# Edits to a nanobody against glucose-1-phosphate adenylyltransferase

The target was glucose-1-phosphate adenylyltransferase from Chloroflexota, possibly a single domain of it.

Target sequence: MQLTNAADLLALNRHYLTTGGDTPQLAPRTVGQHTHLITPLRIEEGTTIGPGCVIGPRVYIERNCRIGADVLIKDAVILRDTVIEDGKQVVGEVVS

Starting nanobody (VHH), numbered sequentially along the chain: EVQLVESGGGLVQAGGSLRLSCVASGITIRSRRMAWYRQPPGNERDWVATILGDVTVEADSVKGRFTVSRDNAKNTLYLQMNSLEPEDTATYYCWDRKSDIWGQGTLVTVSS

Structure prediction before any mutation:
Amino acid sequence: MQLTNAADLLALNRHYLTTGGDTPQLAPRTVGQHTHLITPLRIEEGTTIGPGCVIGPRVYIERNCRIGADVLIKDAVILRDTVIEDGKQVVGEVVS
Amino acid sequence: EVQLVESGGGLVQAGGSLRLSCVASGITIRSRRMAWYRQPPGNERDWVATILGDVTVEADSVKGRFTVSRDNAKNTLYLQMNSLEPEDTATYYCWDRKSDIWGQGTLVTVSS
Repeated sequence: MQLTNAADLLALNRHYLTTGGDTPQLAPRTVGQHTHLITPLRIEEGTTIGPGCVIGPRVYIERNCRIGADVLIKDAVILRDTVIEDGKQVVGEVVS
Repeated sequence: EVQLVESGGGLVQAGGSLRLSCVASGITIRSRRMAWYRQPPGNERDWVATILGDVTVEADSVKGRFTVSRDNAKNTLYLQMNSLEPEDTATYYCWDRKSDIWGQGTLVTVSS
């Protein structure tokens, strides 16, 4: 399968997460206080997540990302090695 | 001073609906990150739903049944609760992230 744009990645993400059931696959290195995780959701290892975040549903965060404080992520794919700054809102996007 | 006042709680039978209100003063709620939490009897406060701008997210336990919204003209945050279950029995609080201020809470009791 060749993925040529963000819309293709978002569609694949939704399909993959929904066909894999509602069981979260969560391997983040750290998760800050008062952060809420909503299924379906996948977070690969090495990723750090700050306090006060709301993450999900339909979110895939690849390895080694750094998610700041007070971040909202919904319907999104965060590609590996990405930094999301404090207070950001990521909705319906692929971020790298 | 920031104040949040919840209302709309009460006794309702399982399967029923309630709409909670949280009237804010001292802040303008437009675009703010606000949330509903609930505290079941004898338990810790659990997150229910968050609104930030026009984006809403609900906890898995209430997804599809509860909807958070706001009316900027009335400076009021709402929680529409449908298909209520006894496990939804709790005191419901609204919360403003920036000020870290909580309302006094409104009790919802769902009978079986």

All structures and binding effects described here are computational predictions, not measurements.

## 1. T56W

The T56W edit was predicted to be inconsequential, so the starting design remained the template. Binder Thr56, in CDR2, hydrogen-bonded to target Lys74 through its backbone, which probably explains why tryptophan could keep the bond. Elsewhere, binder Asp60 lost its contact with target Ile38 and its bond to the backbone of target Thr39, at no evident cost.

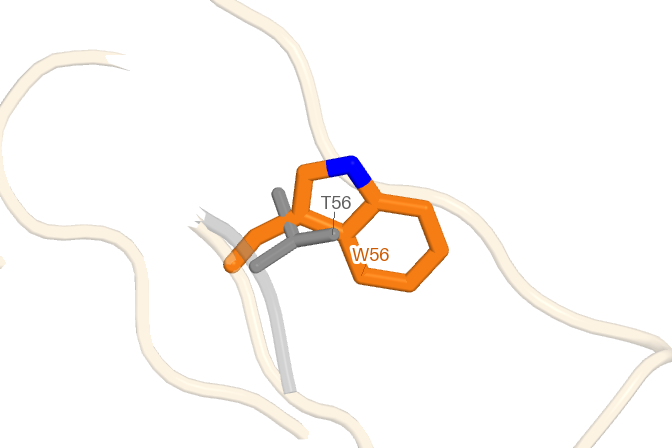
Close-up of T56W, with the old side chain gray and the new one orange; target residues, blue in these views, are too distant to appear here. Each close-up shows one of several predicted models, with close polar atoms joined by dashes; some don't hold up in repeat predictions, and the text doesn't count them.

## 2. R33K

Under R33K, predicted binding was far worse. Binder Arg33, in CDR1, had hydrogen-bonded to the backbone of Gly52 in a target loop, and the lysine variant could not be placed reliably. Charge alone was evidently insufficient, perhaps because lysine lacks arginine's reach and broad, flat end group.

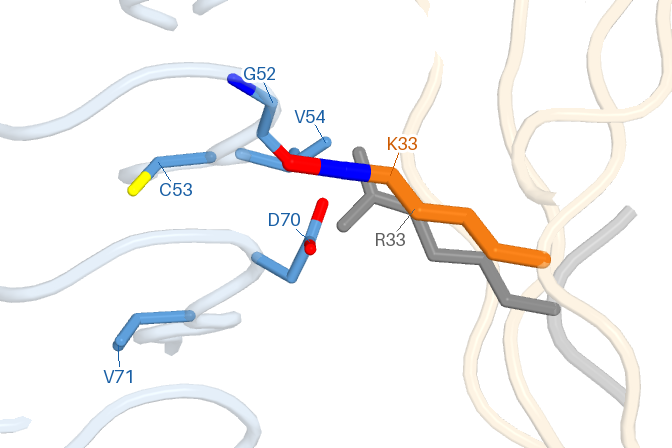
R33K beside target Gly52, Val54, Asp70 and Val71.

## 3. R97S

R97S greatly impaired modelled binding. Binder Arg97, in CDR3, had rested against target Asp70 and formed a salt bridge with it. Serine is short and neutral, so it presumably could do neither, and no dependable binding geometry emerged.

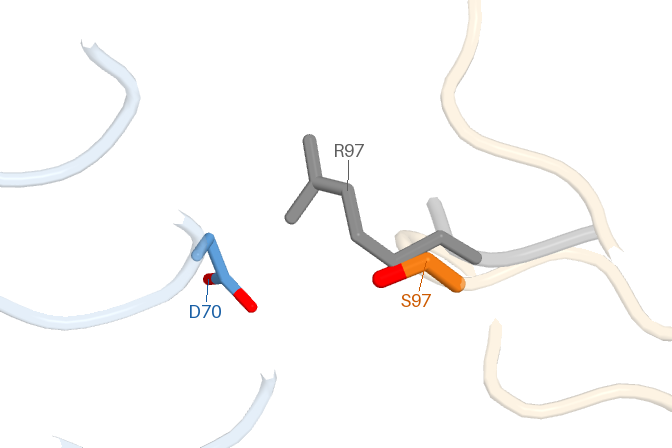
R97S beside target Asp70.

## 4. E58G

The binder with E58G was a weaker predicted hit than the template, and its placement was uncertain. Binder Glu58, in CDR2, had only grazed target Ile38, which hardly accounts for the decline. Glycine may have made the local backbone too flexible.

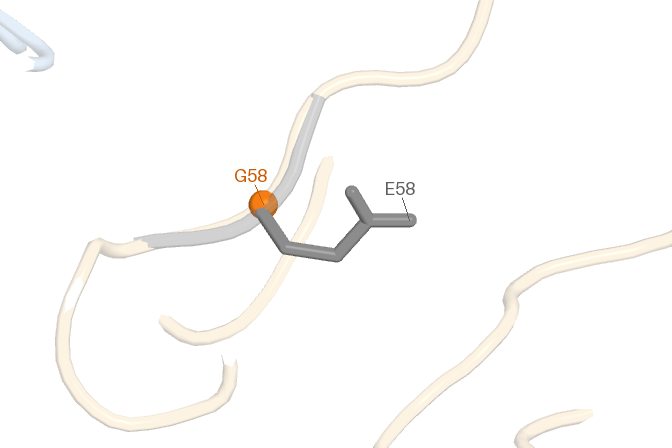
E58G, with no target residue near enough to draw.

## 5. R33Q/L52P/T56L

With R33Q/L52P/T56L, predicted affinity fell far below the template's, and no reliable complex was obtained. The edits replaced binder Arg33, which bonded to target Gly52; binder Leu52 in CDR2, which lay against target Leu72 and Gln89; and binder Thr56, which bonded to target Lys74. Proline may have distorted CDR2, but the individual effects could not be separated.

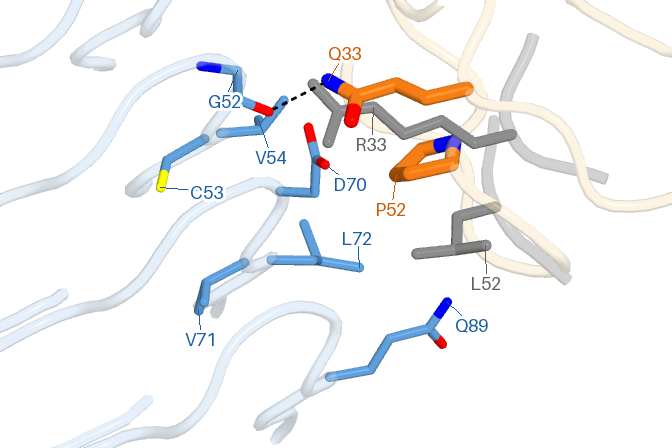
R33Q and L52P near target Gly52, Val54, Asp70, Leu72 and Gln89.

## 6. T28D/L52I/E58Y

The T28D/L52I/E58Y design was predicted to be detrimental, with an uncertain binding mode. Binder Thr28, in CDR1, had made no stable contact. Isoleucine moved the side-chain branch closer to the backbone opposite target Leu72 and Gln89, and tyrosine added bulk near target Ile38. No single edit could be blamed.

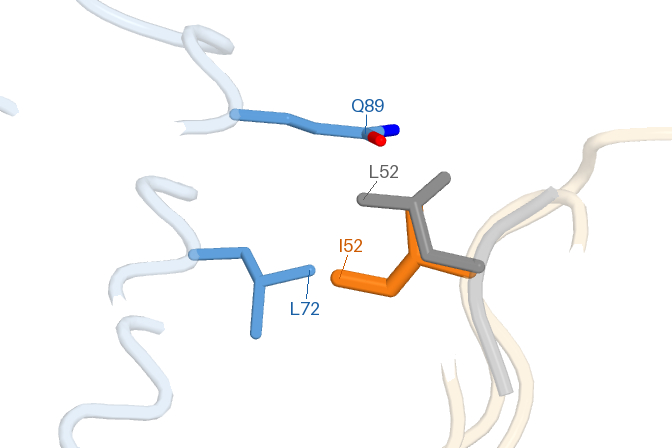
L52I beside target Leu72 and Gln89.

## 7. R33S/L52D/E58D

Under R33S/L52D/E58D, computed binding was much worse, and the nanobody found no convincing position. Serine was probably too short to replace the bond from binder Arg33 to target Gly52, while the binder's new Asp52 would put a charge beside nonpolar target Leu72. Neither effect was separated from the shortening of binder Glu58.

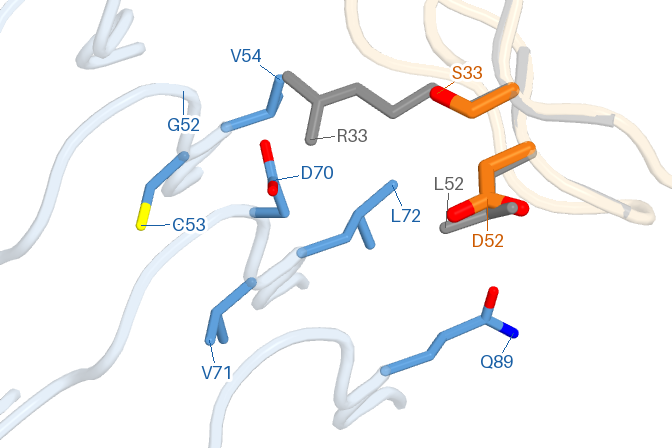
L52D and R33S laid onto the template's pose, near target Gly52, Val54, Asp70, Leu72 and Gln89.

## 8. E58V

E58V did not appreciably move predicted binding, and the template was kept. Binder Val58 brushed target Ile38 just as glutamate had. The negative charge therefore seemed dispensable, and valine may have supplied backbone support that glycine did not.

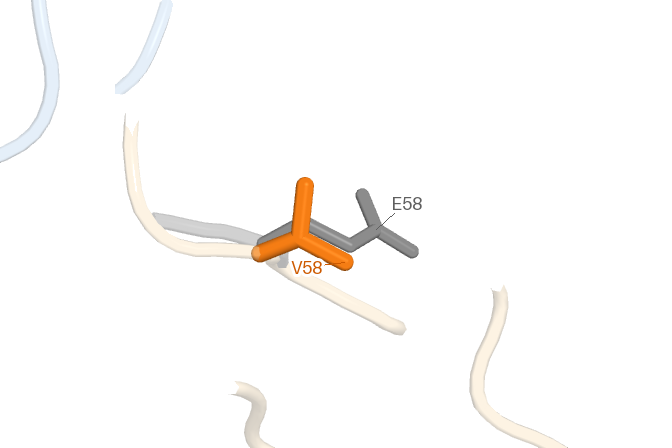
E58V, with no target residue within drawing range.

## 9. R30K

The binder with R30K was predicted to be comparable to the template and was not adopted. Neither arginine nor lysine at this CDR1 position touched the target consistently, which probably explains why the exchange was tolerated here but not at binder position 33.

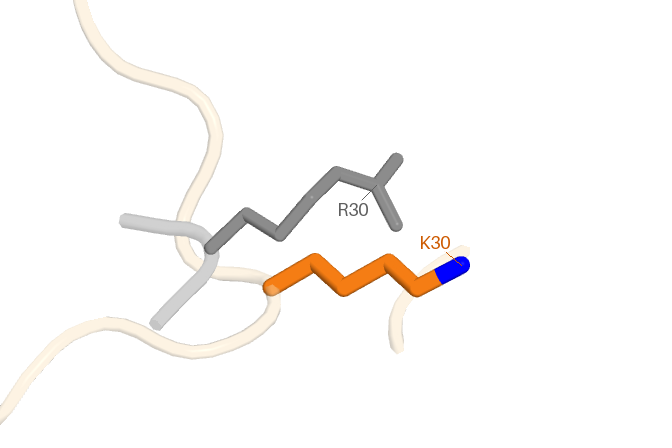
R30K, with no target residue close enough to show.

## 10. S99L

With S99L, predicted affinity roughly matched that of the template, which again stayed unchanged. Binder Ser99, in CDR3, had no lasting target contact, and leucine gained none. The added nonpolar surface apparently had nothing to meet.

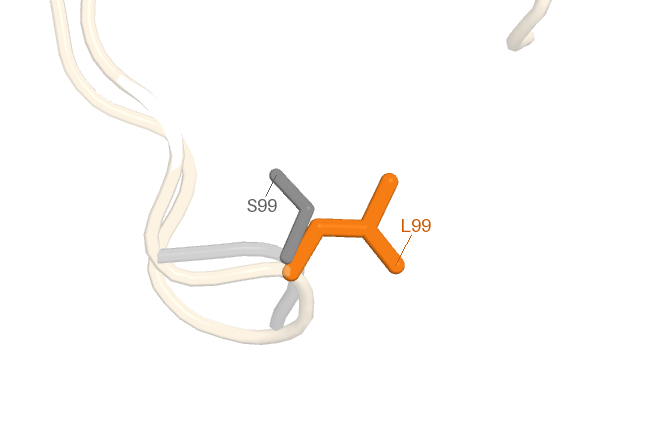
S99L, with no target residue near enough to appear.

## 11. T50N

The T50N edit was predicted to be highly detrimental. Binder Thr50, in CDR2, had sat against target Val54, and the variant could not be positioned with confidence. Threonine's compact, methyl-bearing side chain probably suited this nonpolar spot better than asparagine's polar amide.

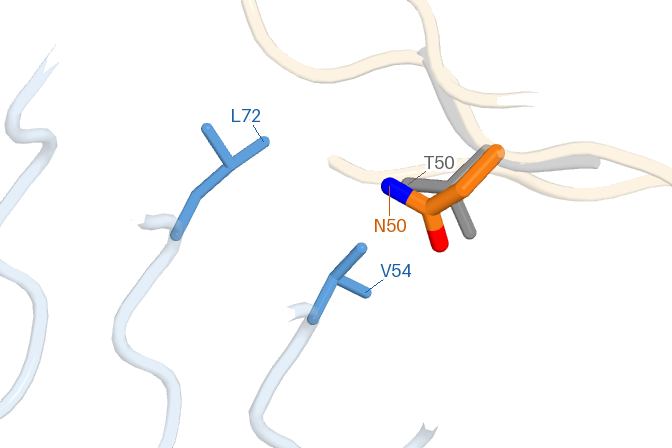
T50N beside target Val54 and Leu72.

## 12. R33W

Under R33W, predicted binding was better, and this design became the template. Binder residue 33 gave up its hydrogen bond to target Gly52 and instead lay against target Val54, Asp70, Val71 and Leu72. The broad indole ring probably covered enough of this largely nonpolar patch to outweigh the lost bond.

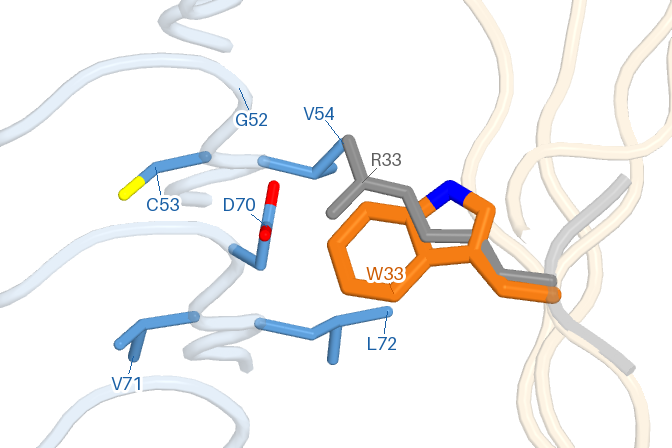
R33W among target Gly52, Val54, Asp70, Val71 and Leu72.

## 13. W33L

W33L sharply impaired predicted binding relative to the new template, leaving no reliable placement. Leucine was presumably too small to span target Val54, Asp70, Val71 and Leu72 as binder Trp33 had. Both residues that had served well here, arginine and tryptophan, were long with flat ends, suggesting that shape mattered more than hydrophobicity alone.

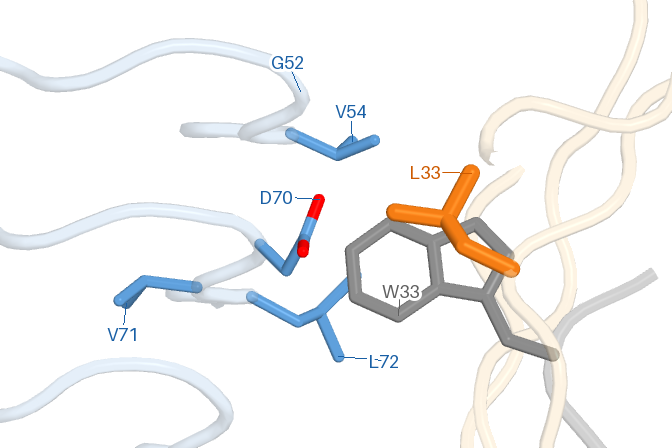
W33L near target Gly52, Val54, Asp70, Val71 and Leu72.

## 14. W33V/L52Y/T56W

The binder with W33V/L52Y/T56W was a far weaker predicted hit than the template, with an unresolved binding mode. Given the leucine result, shrinking binder Trp33 was a plausible cause, and T56W had been harmless in the starting design. The binder's new Tyr52 might also have crowded target Leu72 and Gln89.

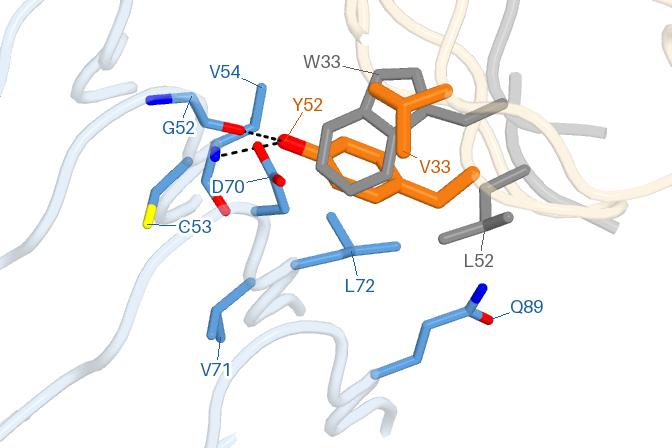
L52Y and W33V near target Val54, Asp70, Val71, Leu72 and Gln89.

## 15. R97N

With R97N, predicted affinity decreased greatly, and no trustworthy complex was found. Asparagine can form hydrogen bonds, but it cannot replace the salt bridge from binder Arg97 to target Asp70. Together with the serine result, this suggested a need for length, positive charge or both.

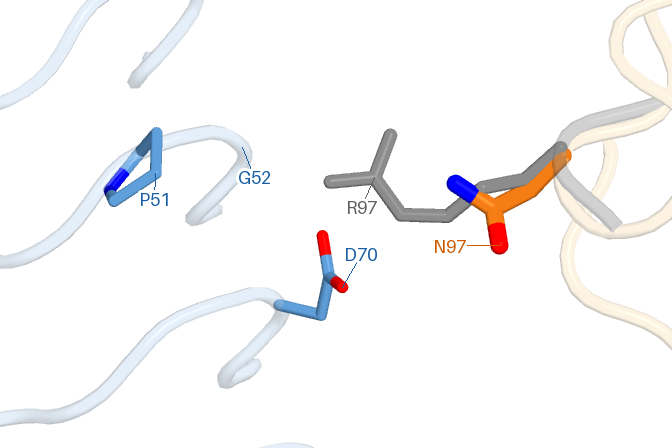
R97N laid onto the template's pose, near target Pro51, Gly52 and Asp70.

## 16. W33R/M34L/S99E

The W33R/M34L/S99E design was predicted to be detrimental. Binder Arg33 regained its bond to the backbone of target Gly52 but gave up tryptophan's wider contact. Binder positions 34 (CDR1) and 99 made no stable contacts before or after, so the reversion was the likeliest cause, although the other edits could have contributed.

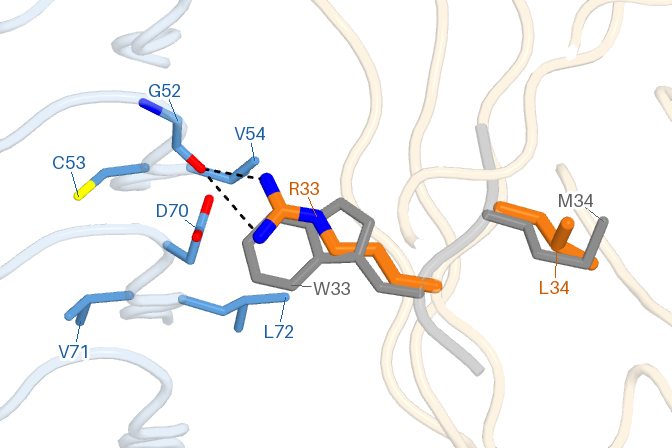
W33R and M34L, shown with target Gly52, Val54, Asp70, Val71 and Leu72.

## 17. E58W

Under E58W, modelled binding was far worse, and the binder's position became uncertain. The faint contact between binder Glu58 and target Ile38 did not explain this. Since valine had been tolerated and glycine had not, the position may need a moderately sized side chain to preserve local structure.

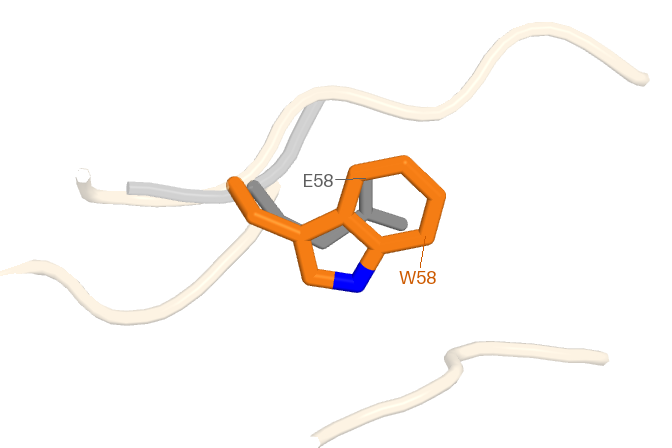
E58W, with no target residue close enough to draw.

## 18. V57Y

V57Y improved predicted binding and joined R33W in the template. Binder Val57, in CDR2, had contacted target Ile38 and Val54. Tyrosine kept both, reached Leu72 and Lys74 on a target strand, and hydrogen-bonded to target Gln89. This wider coverage apparently outweighed losses elsewhere: binder Trp33 no longer touched target Val54 or Val71, and binder framework Tyr37 lost its hydrogen bond to target His36.

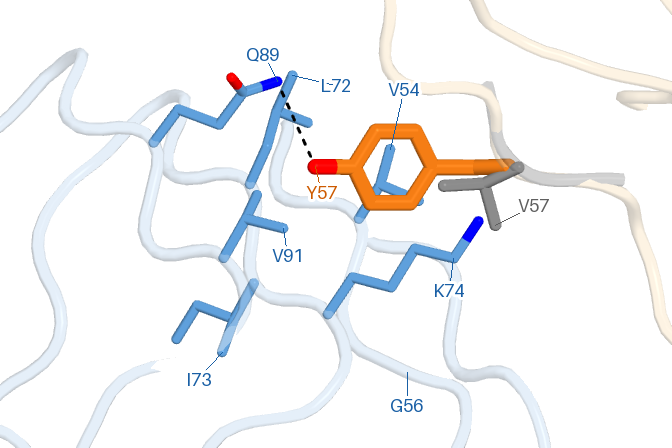
V57Y among target Val54, Leu72, Lys74, Gln89 and Val91.

## 19. S31N/L52A/R97K

The binder with S31N/L52A/R97K was a stronger predicted hit than the template, and all three edits were carried forward. Binder position 31, in CDR1, made no stable contact either way. Binder Ala52 only skimmed target Leu72 and Gln89, where leucine had packed, and binder Lys97 preserved both the contact and the salt bridge with target Asp70. These contacts did not explain the gain. Alanine may have left more room for binder Tyr57, but no edit was tested alone.

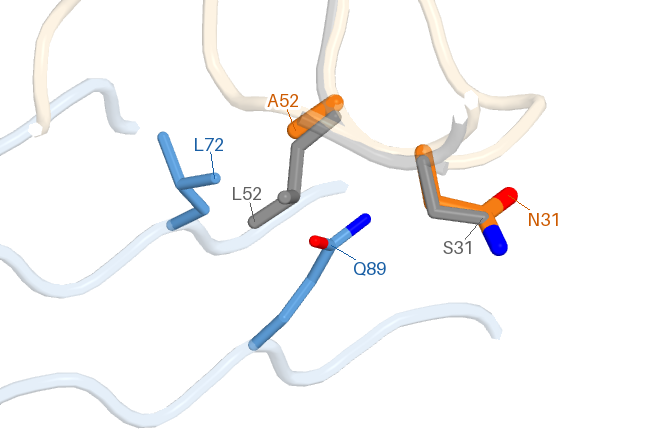
L52A and S31N, shown with target Leu72 and Gln89.

## The resulting design

The best design carried S31N/R33W/L52A/V57Y/R97K. It was predicted to bind far better than the starting nanobody, and its interface was modelled with confidence.

Final sequence: EVQLVESGGGLVQAGGSLRLSCVASGITIRNRWMAWYRQPPGNERDWVATIAGDVTYEADSVKGRFTVSRDNAKNTLYLQMNSLEPEDTATYYCWDKKSDIWGQGTLVTVSS

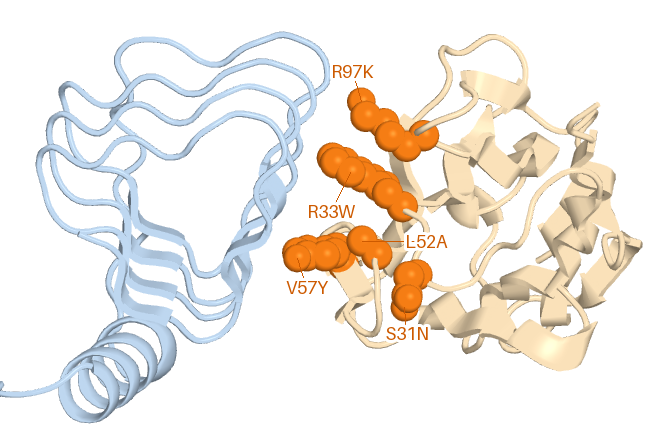
The whole final complex, with the target pale blue, the binder pale orange and side chains that differ from the start as orange spheres.

## What the target wants from a binder

The predictions favored large aromatic side chains over the target's largely nonpolar patch. In the final model, binder Trp33 covered target Asp70 and Leu72, while binder Tyr57 spanned target Ile38, Val54, Leu72 and Lys74; its hydrogen bond to Gln89 was no longer evident. They also favored a long, positive side chain, arginine or lysine, at binder position 97 to pair with target Asp70.

Unchanged residues completed the interface. Binder framework Trp47 lay against target His36, Ile38 and Val54, and binder Val55 met target Val91. Binder Asp60 and Lys63 hydrogen-bonded to target Thr39, and the backbone of binder Thr56 bonded to target Lys74. Of these binder positions only 56 was varied, and it tolerated tryptophan.

On the binder, the predictions argued against lysine or leucine at position 33, short neutral residues at 97, asparagine in place of Thr50, and glycine or tryptophan at 58. Alanine was compatible with position 52, although every edit there came with others. Single edits at positions 30 and 99, which made no stable target contact, offered no predicted benefit.